# Designing a minibinder against prefoldin subunit 1

The target was prefoldin subunit 1 from Dimargaritaceae, possibly just one domain of it.

Target sequence: MDQATVSNILRTLQTKIIDGQKQLTAVRAQMQAQERERRRNELTLKEIESLPDDVATYKSVGKMFLQVDQTVVVKDLKKSIEQSIDTSKGLEKKQKYVERELSDCSTSLRDIMHHGRDR

Starting binder: SSKEALKALAKIVSSLLEDVKNGGNNKEPLKKYLKELEEAVKKSPELDPFFKMIFSFMINSIKEMIDNGVSLKDIAETLETFLKFLEDAMN

In silico complex, binder last:
Amino acid sequence: MDQATVSNILRTLQTKIIDGQKQLTAVRAQMQAQERERRRNELTLKEIESLPDDVATYKSVGKMFLQVDQTVVVKDLKKSIEQSIDTSKGLEKKQKYVERELSDCSTSLRDIMHHGRDR
Amino acid sequence: SSKEALKALAKIVSSLLEDVKNGGNNKEPLKKYLKELEEAVKKSPELDPFFKMIFSFMINSIKEMIDNGVSLKDIAETLETFLKFLEDAMN
């Protein structure tokens, strides 16, 4: 394999590695954001579920307090938690796909280093 | 010798990796070590041209990762992979 061919292969690998690492950084940040949102909602749900059934629940909206039905608040929190779980599952699949592509790049790089070292 | 030049350069890469792992979110030490690595490669005339190409590939890849907002954690993972390739090549 001549030097020009090796250089072209390395350039292609470089682009794939940089793009893959950029995607991993973004996916990992999005997963952390989903995890923080999920945990926040789970803590809020736990606090609301510890309240007596006849206690009015209020939401602070700016300087105002709006009375909301406890059942609706619980339903909305559970829906938000479920959405965070579903989003995290999609992000995890994307992460594994990008990690697989980067692993393939690592294998190709290793093969190039073996050929250029002694063959 | 070319093998001794490889070992010296691999030590610089290893030191760089340790500082990235310990340095939090500051990319300035990484940029400093990349400059040191570039100079070390230039000062190693006995280094096989193939390995000069590999080090240039590594250095340019990390520089572009910095410019593209890749996290230090992911840059460290890339450096670990390169260091493993270098260690394999020295054996």

Nothing was measured in a lab, so every structure and outcome here is a computed prediction.

## Helix 3, helix 4 and the loop between them

The first mutant combined binder Val70 to Leu with Phe82 to Leu, and its predicted affinity fell far below that of the starting design. In the loop, Val70 had rested against target Gln21 and Lys22, whereas leucine kept only Lys22. On helix 4, the smaller Leu82 no longer reached target Leu109. Hydrogen bonds to target Gln21 and Thr25 also disappeared, suggesting that the neighboring stretch had shifted.

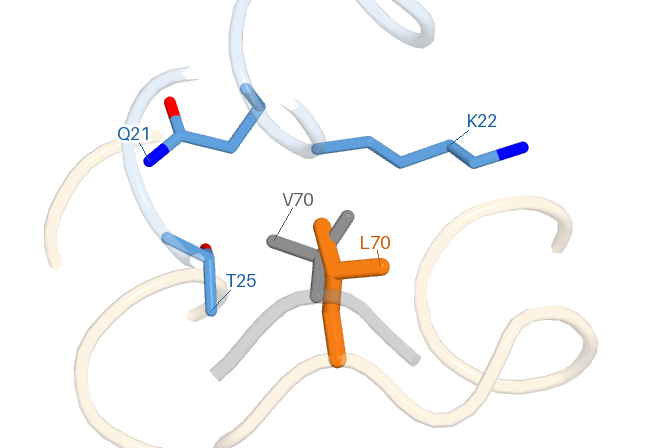
Binder Val70 to Leu beside target Gln21, Lys22 and Thr25, with the old side chain gray, the new one orange and target residues blue. In every panel, a dashed line is a polar contact in that particular model; some don't hold up in repeat predictions, and the text doesn't count them.

The variant with Phe57 to Gln and Phe85 to Tyr showed far poorer predicted binding and could not be placed reliably on the target. Binder Phe57, on helix 3, had covered target Leu10, Gln14 and Leu109, while Phe85, on helix 4, had met target Ser106, Leu109, Arg110 and Met113. Both substitutions brought polar groups to largely greasy surfaces, where burying them was probably costly.

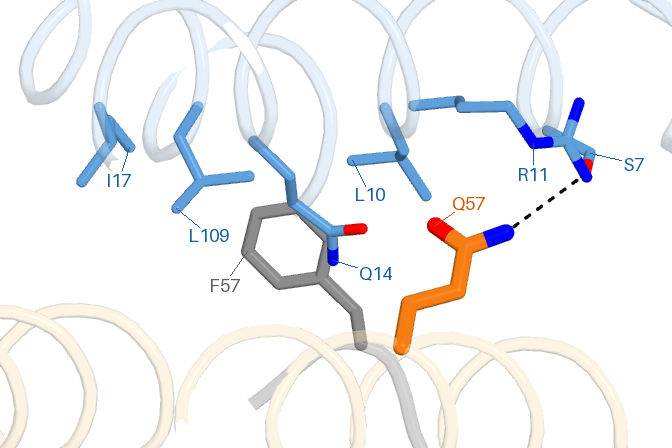
Binder Phe57 to Gln, with target Ser7, Leu10, Arg11, Gln14, Ile17 and Leu109.

For predicted binding, Phe57 to Ile together with Asn91 to His was very harmful, again leaving no trustworthy complex. The binder's terminal Asn91 had made a backbone hydrogen bond to target Arg117, something histidine could in principle do too. That cast suspicion on binder position 57, where isoleucine was hydrophobic but perhaps too short to replace the ring. The starting design remained the incumbent, the best so far.

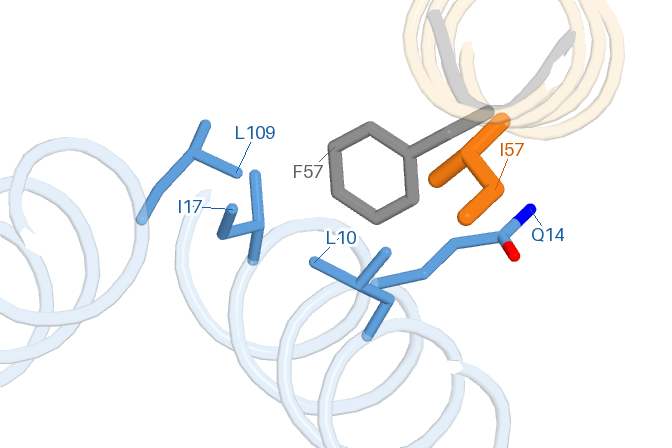
Binder Phe57 to Ile, with target Leu10, Gln14, Ile17 and Leu109.

## Helix 4, from target Arg28 to Met113

The binder was next changed by Lys73 to Arg, and what followed was enhanced predicted binding. This mutant became the incumbent. Both side chains put a positive charge near target Arg28, so the contacts did not explain the gain. Arginines can stack their flat guanidinium groups despite sharing a charge, which may have helped.

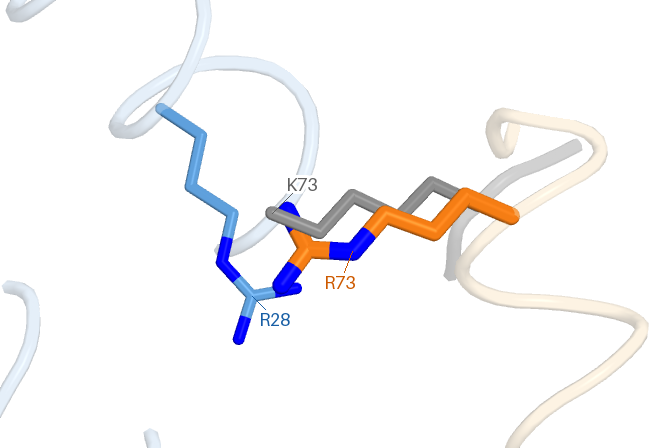
Binder Lys73 to Arg beside target Arg28.

With Thr78 to Ile and Phe85 to Met, predicted affinity stayed about level, and the incumbent was kept. Binder Ile78 replaced a hydrogen bond to target Gln21 with simple packing. Met85 held on to target Ser106, Leu109 and Met113 but let go of Arg110, and the binder's loop lost some contacts. Position 85 apparently did not need an aromatic ring.

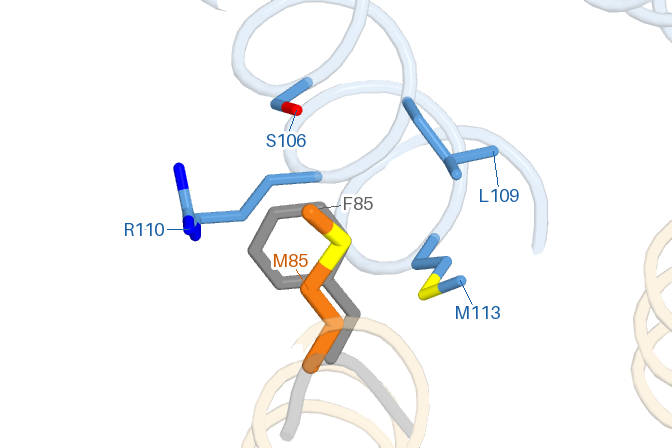
Binder Phe85 to Met, with target Ser106, Leu109, Arg110 and Met113.

## Hydrophobic packing along helices 3 and 4

The mutant carrying Phe50 to Leu and Met53 to Arg showed far poorer predicted binding, with no dependable placement on the target. Early in helix 3, binder Phe50 had lain against target Ile112, Met113, Gly116 and Arg117, and Met53 against target Val6 and Leu10. Shrinking the ring and pushing a charge toward nonpolar side chains were both plausible causes.

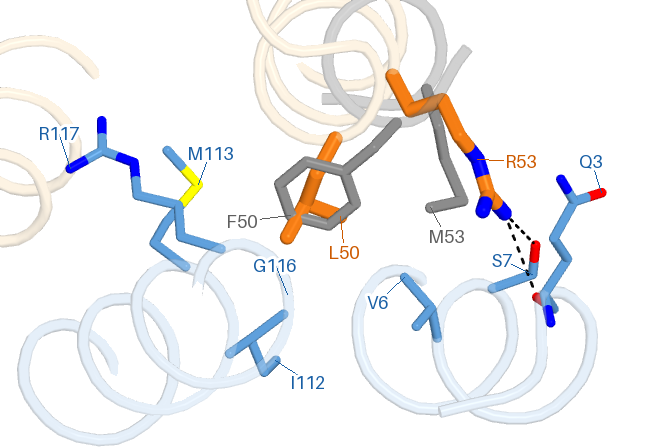
Binder Phe50 to Leu and Met53 to Arg, with target Gln3, Val6, Ser7, Ile112, Met113, Gly116 and Arg117.

On its own, Met65 to Leu was detrimental to predicted binding. Binder Leu65, on helix 3, still touched target Ile18 and Gln21, but Ser71 in the loop lost its backbone hydrogen bond to target Thr25. New contacts appeared at target Gln3 and Arg117 without making up the difference. The branched leucine may have fitted less easily than flexible methionine.

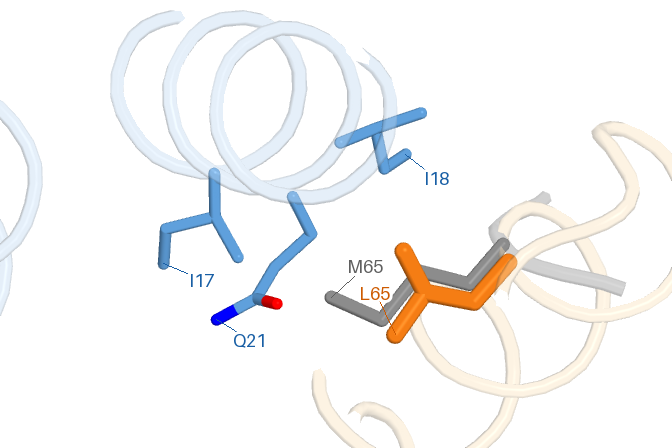
Binder Met65 to Leu, with target Ile17, Ile18 and Gln21.

Changing Arg73 to Leu and Phe82 to Thr severely impaired predicted binding. Binder Leu73 had no lasting contact with the target, so removing the like charge beside target Arg28 brought no evident reward. Thr82 left target Leu109 and only grazed Met113. As in the first mutant, a smaller residue at binder position 82 accompanied a large drop, though neither case isolated it.

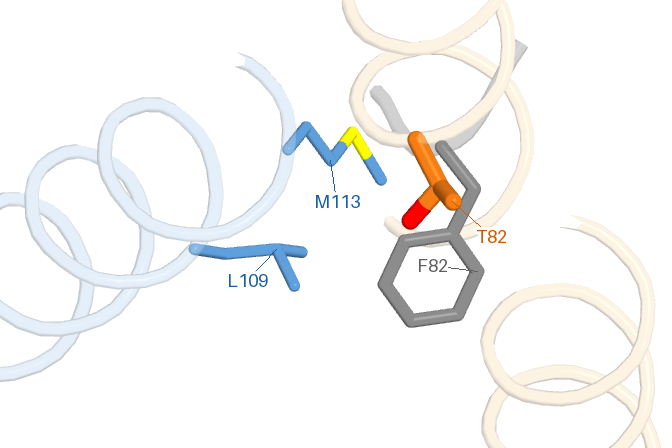
Binder Phe82 to Thr, with target Leu109 and Met113.

After Thr81 to Met and Phe85 to Val, predicted affinity improved over the incumbent, and both were carried forward. Binder Thr81 had only brushed target Ser106, whereas methionine packed against it. Val85 gave up Ser106 but kept target Leu109, Arg110 and Met113. Elsewhere, binder Phe51 reached target Met113, Phe57 reached Leu13, and Met65 reached Ile17. Lengthening one side chain while trimming another a turn away may have let the helices sit closer.

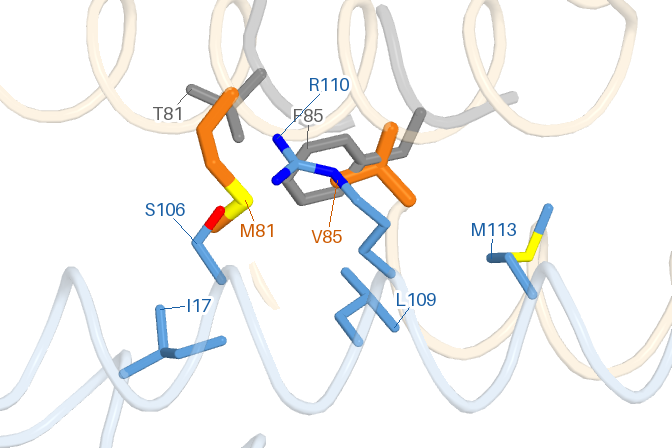
Binder Phe85 to Val and Thr81 to Met, with target Ile17, Ser106, Leu109, Arg110 and Met113.

The Phe50 to Ile, Ser61 to Thr variant showed weaker predicted binding. Binder Ile50 abandoned target Ile112, Met113 and Gly116 for Val6 and Arg119, while its neighbors Met53 and Ile54 slipped off target Leu10. Binder Thr61 kept the hydrogen bond to target Gln14 and added packing, so the missing ring seemed the likelier cause.

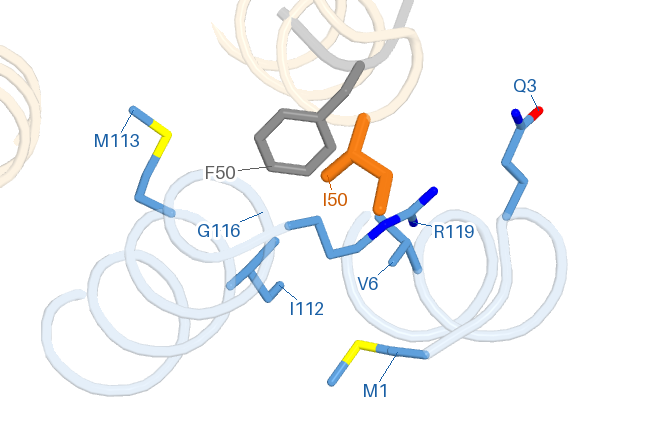
Binder Phe50 to Ile, with target Met1, Gln3, Val6, Ile112, Met113, Gly116 and Arg119.

## Around target Gln21, Lys22 and Thr25

For predicted binding, Asn68 to Gln was essentially inconsequential, and it was not kept. At the end of the binder's helix 3, either amide lay against target Lys22 and hydrogen-bonded to it. The long, mobile lysine could presumably accommodate an extra methylene.

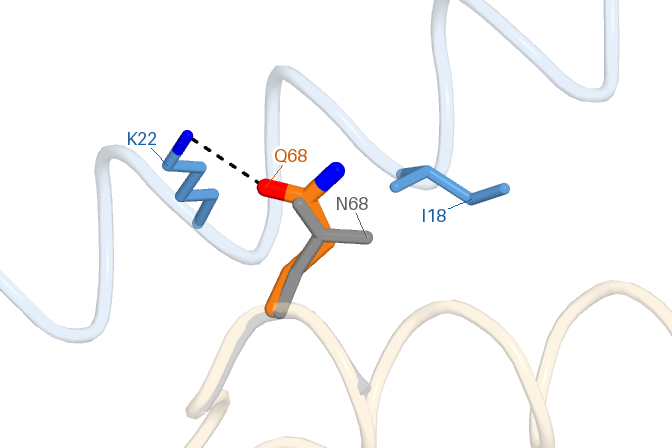
Binder Asn68 to Gln, with target Ile18 and Lys22.

The binder then received Met65 to Gln and Leu86 to Asn, which impaired predicted binding. Binder Gln65 stayed on target Ile18 and Gln21 but lost Ile17. Target Gln14 exchanged its hydrogen bonds with binder Phe57 and Ser61 for a bond to Glu64. Binder position 86, on helix 4, only skimmed target Met113 before and after, so any cost there may have involved the binder's own packing.

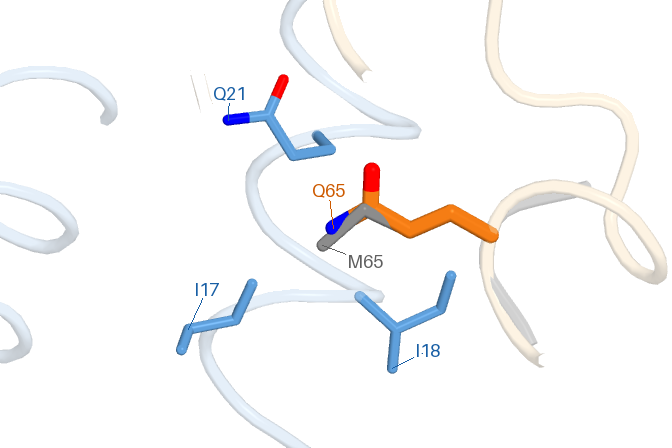
Binder Met65 to Gln, with target Ile17, Ile18 and Gln21.

With Ile59 to Val and Asp74 to Ala, predicted affinity rose, making this mutant the incumbent. Binder position 59, on helix 3, had no stable target contact in either form. On helix 4, Asp74 had hydrogen-bonded to target Thr25 and formed a salt bridge with Arg28, all of which alanine gave up to nestle against target Gln21. Binder Ser71 gained a hydrogen bond to target Thr25, Met81 reached Ile17, and Leu6 reached Arg117. The aspartate's bonds may not have repaid the cost of stripping water from its charge, although the valine could also have contributed.

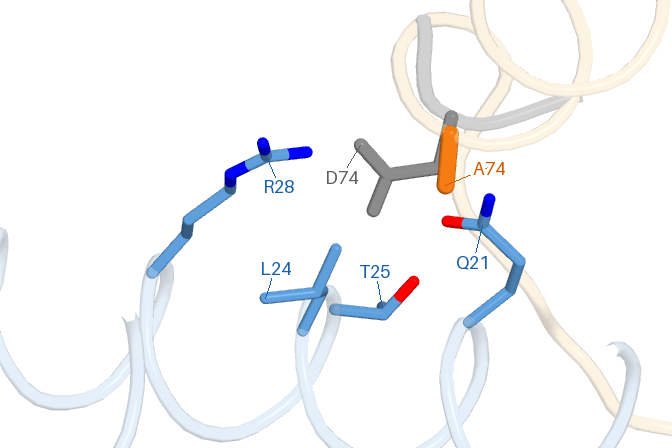
Binder Asp74 to Ala, with target Gln21, Leu24, Thr25 and Arg28.

## Helix 3 opposite target Leu10 and Gln14

The variant combining Phe50 to Asp with Phe57 to Tyr showed poorer predicted binding. Binder Asp50 left target Ile112 and Met113, and came only fleetingly near Gly116 and Arg119. Tyr57 kept target Leu10 but lost Leu13, Gln14 and Leu109. A carboxylate and a hydroxyl both seemed ill suited to these nonpolar patches.

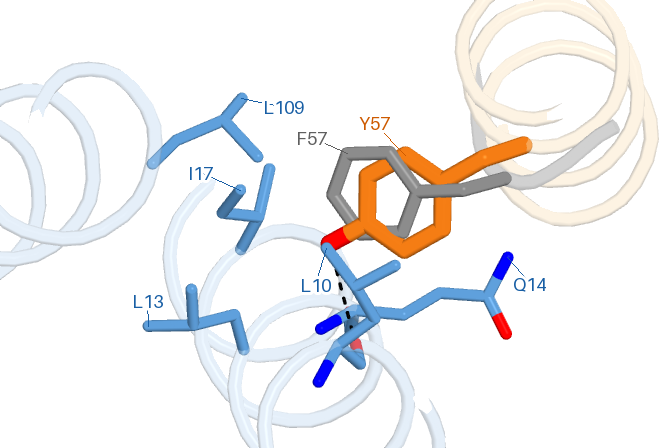
Binder Phe57 to Tyr, with target Leu10, Leu13, Gln14, Ile17 and Leu109.

Met53 to Pro with Asn91 to Ile made little difference to predicted binding, so the incumbent stayed. Binder Met53 had spanned target Gln3, Val6, Ser7 and Leu10, while proline hardly reached Leu10. Position 91 remained marginal at target Arg117. Binder Asp48 gained a salt bridge to target Arg119, and Phe50 traded target Met113 for Val6 and His115. These shifts may have compensated, though proline within a helix remained a risk to folding.

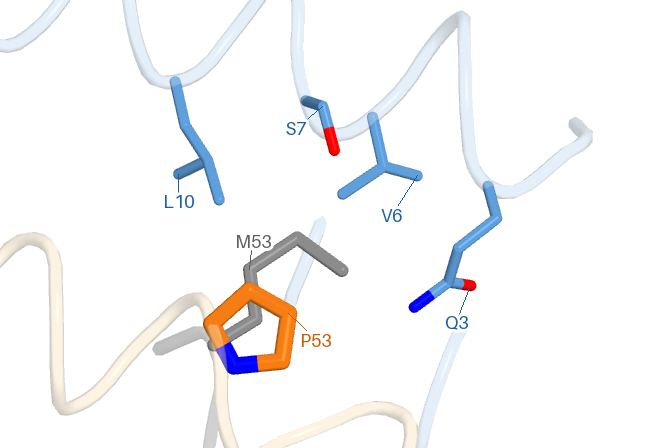
Binder Met53 to Pro, with target Gln3, Val6, Ser7 and Leu10.

Changing Ser61 to Ala had no net effect on predicted binding and was not adopted. The binder lost its serine hydrogen bond to target Gln14, and alanine only lightly touched Gln14 and Ile18. That bond was apparently worth little, or alanine's preference for helices offset its loss.

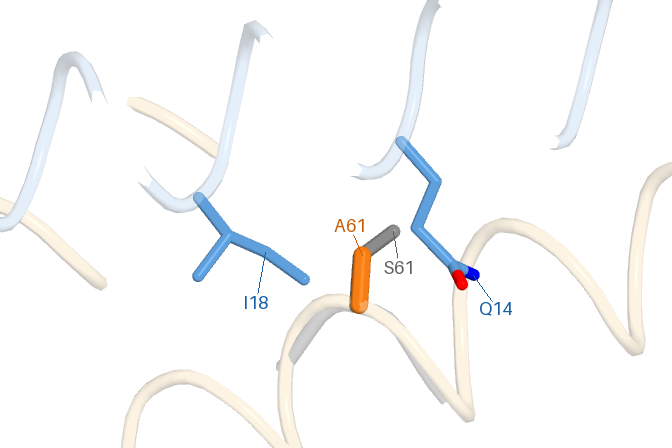
Binder Ser61 to Ala, with target Gln14 and Ile18.

## Helix 4 and the loop before it

With Met81 to Tyr, predicted affinity diminished relative to the incumbent. Binder Met81 had bridged two target helices by touching Ile17 and Ser106, and tyrosine kept only Ser106. A rigid ring probably could not follow the path of the slender methionine.

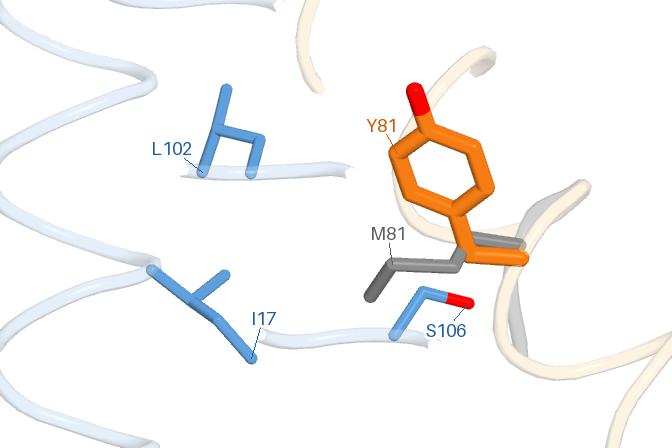
Binder Met81 to Tyr, with target Ile17, Leu102 and Ser106.

The Val70 to Phe, Ala74 to Leu variant showed much poorer predicted binding. Both enlarged binder residues left target Gln21, with Phe70 lying against Ile18 and Lys22, and Leu74 against Thr25. Binder Met65 also lost target Ile17, and Asn68 no longer packed against target Lys22. The added bulk may have wedged this corner open.

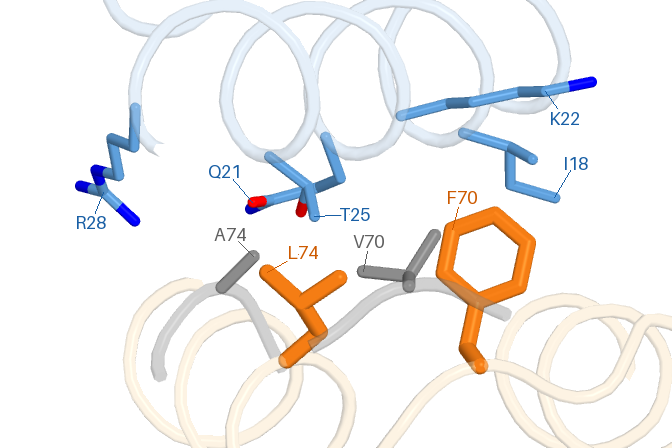
Binder Val70 to Phe and Ala74 to Leu, with target Ile18, Gln21, Lys22, Thr25 and Arg28.

For predicted binding, Glu77 to Lys paired with Met81 to Phe was harmful. Reversing the charge at binder position 77 removed the salt bridge to target Arg28, and Ser71 lost a hydrogen bond to target Thr25. Binder Phe81 touched target Ser106 and Leu109 but, like tyrosine, missed Ile17. Either substitution could have accounted for the decline.

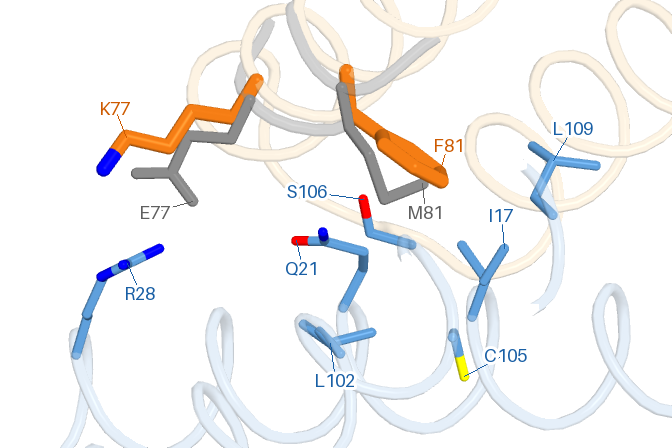
Binder Met81 to Phe and Glu77 to Lys, with target Ile17, Gln21, Arg28, Leu102, Cys105, Ser106 and Leu109.

## What the target wants from a binder

The best design carried Ile59 to Val, Lys73 to Arg, Asp74 to Ala, Thr81 to Met and Phe85 to Val. It was predicted to bind far better than the starting design, with a confidently modelled interface.

Final binder: SSKEALKALAKIVSSLLEDVKNGGNNKEPLKKYLKELEEAVKKSPELDPFFKMIFSFMVNSIKEMIDNGVSLRAIAETLEMFLKVLEDAMN

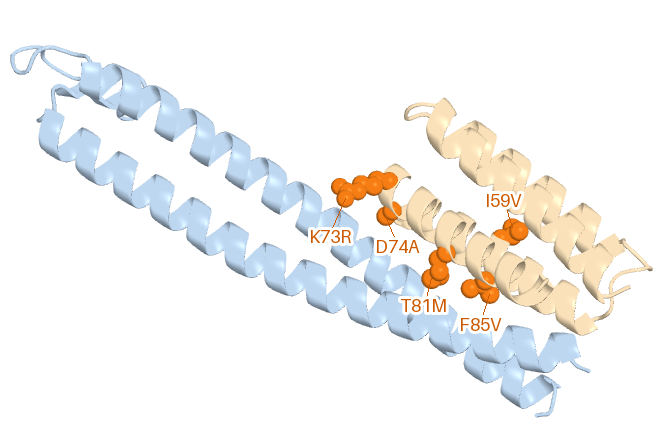
The final complex, with the target pale blue, the binder pale orange and side chains that differ from the start as orange spheres.

The predictions favored a hydrophobic face built from binder helices 3 and 4, covering target Leu10, Leu13, Ile17, Leu109, Ile112 and Met113. Phenylalanines at binder positions 50, 57 and 82 appeared to anchor it, although each was only ever replaced alongside another substitution. Flexible methionines were preferred at binder positions 65 and 81, where both reached target Ile17, and a compact valine suited position 85 when paired with Met81.

Near target Gln21, the predictions favored small side chains, as in binder Val70 and Ala74. Beside target Arg28, they preferred arginine to lysine at binder position 73 and supported keeping the Glu77 salt bridge. Binder positions 61 and 68 tolerated conservative changes.

The changes to avoid, by these predictions, were polar or smaller replacements for the binder's anchoring phenylalanines, a ring at position 81, extra bulk at positions 70 and 74, and probably a positive charge at position 53 or 77. Overall, close packing appeared to matter more than preserving every hydrogen bond.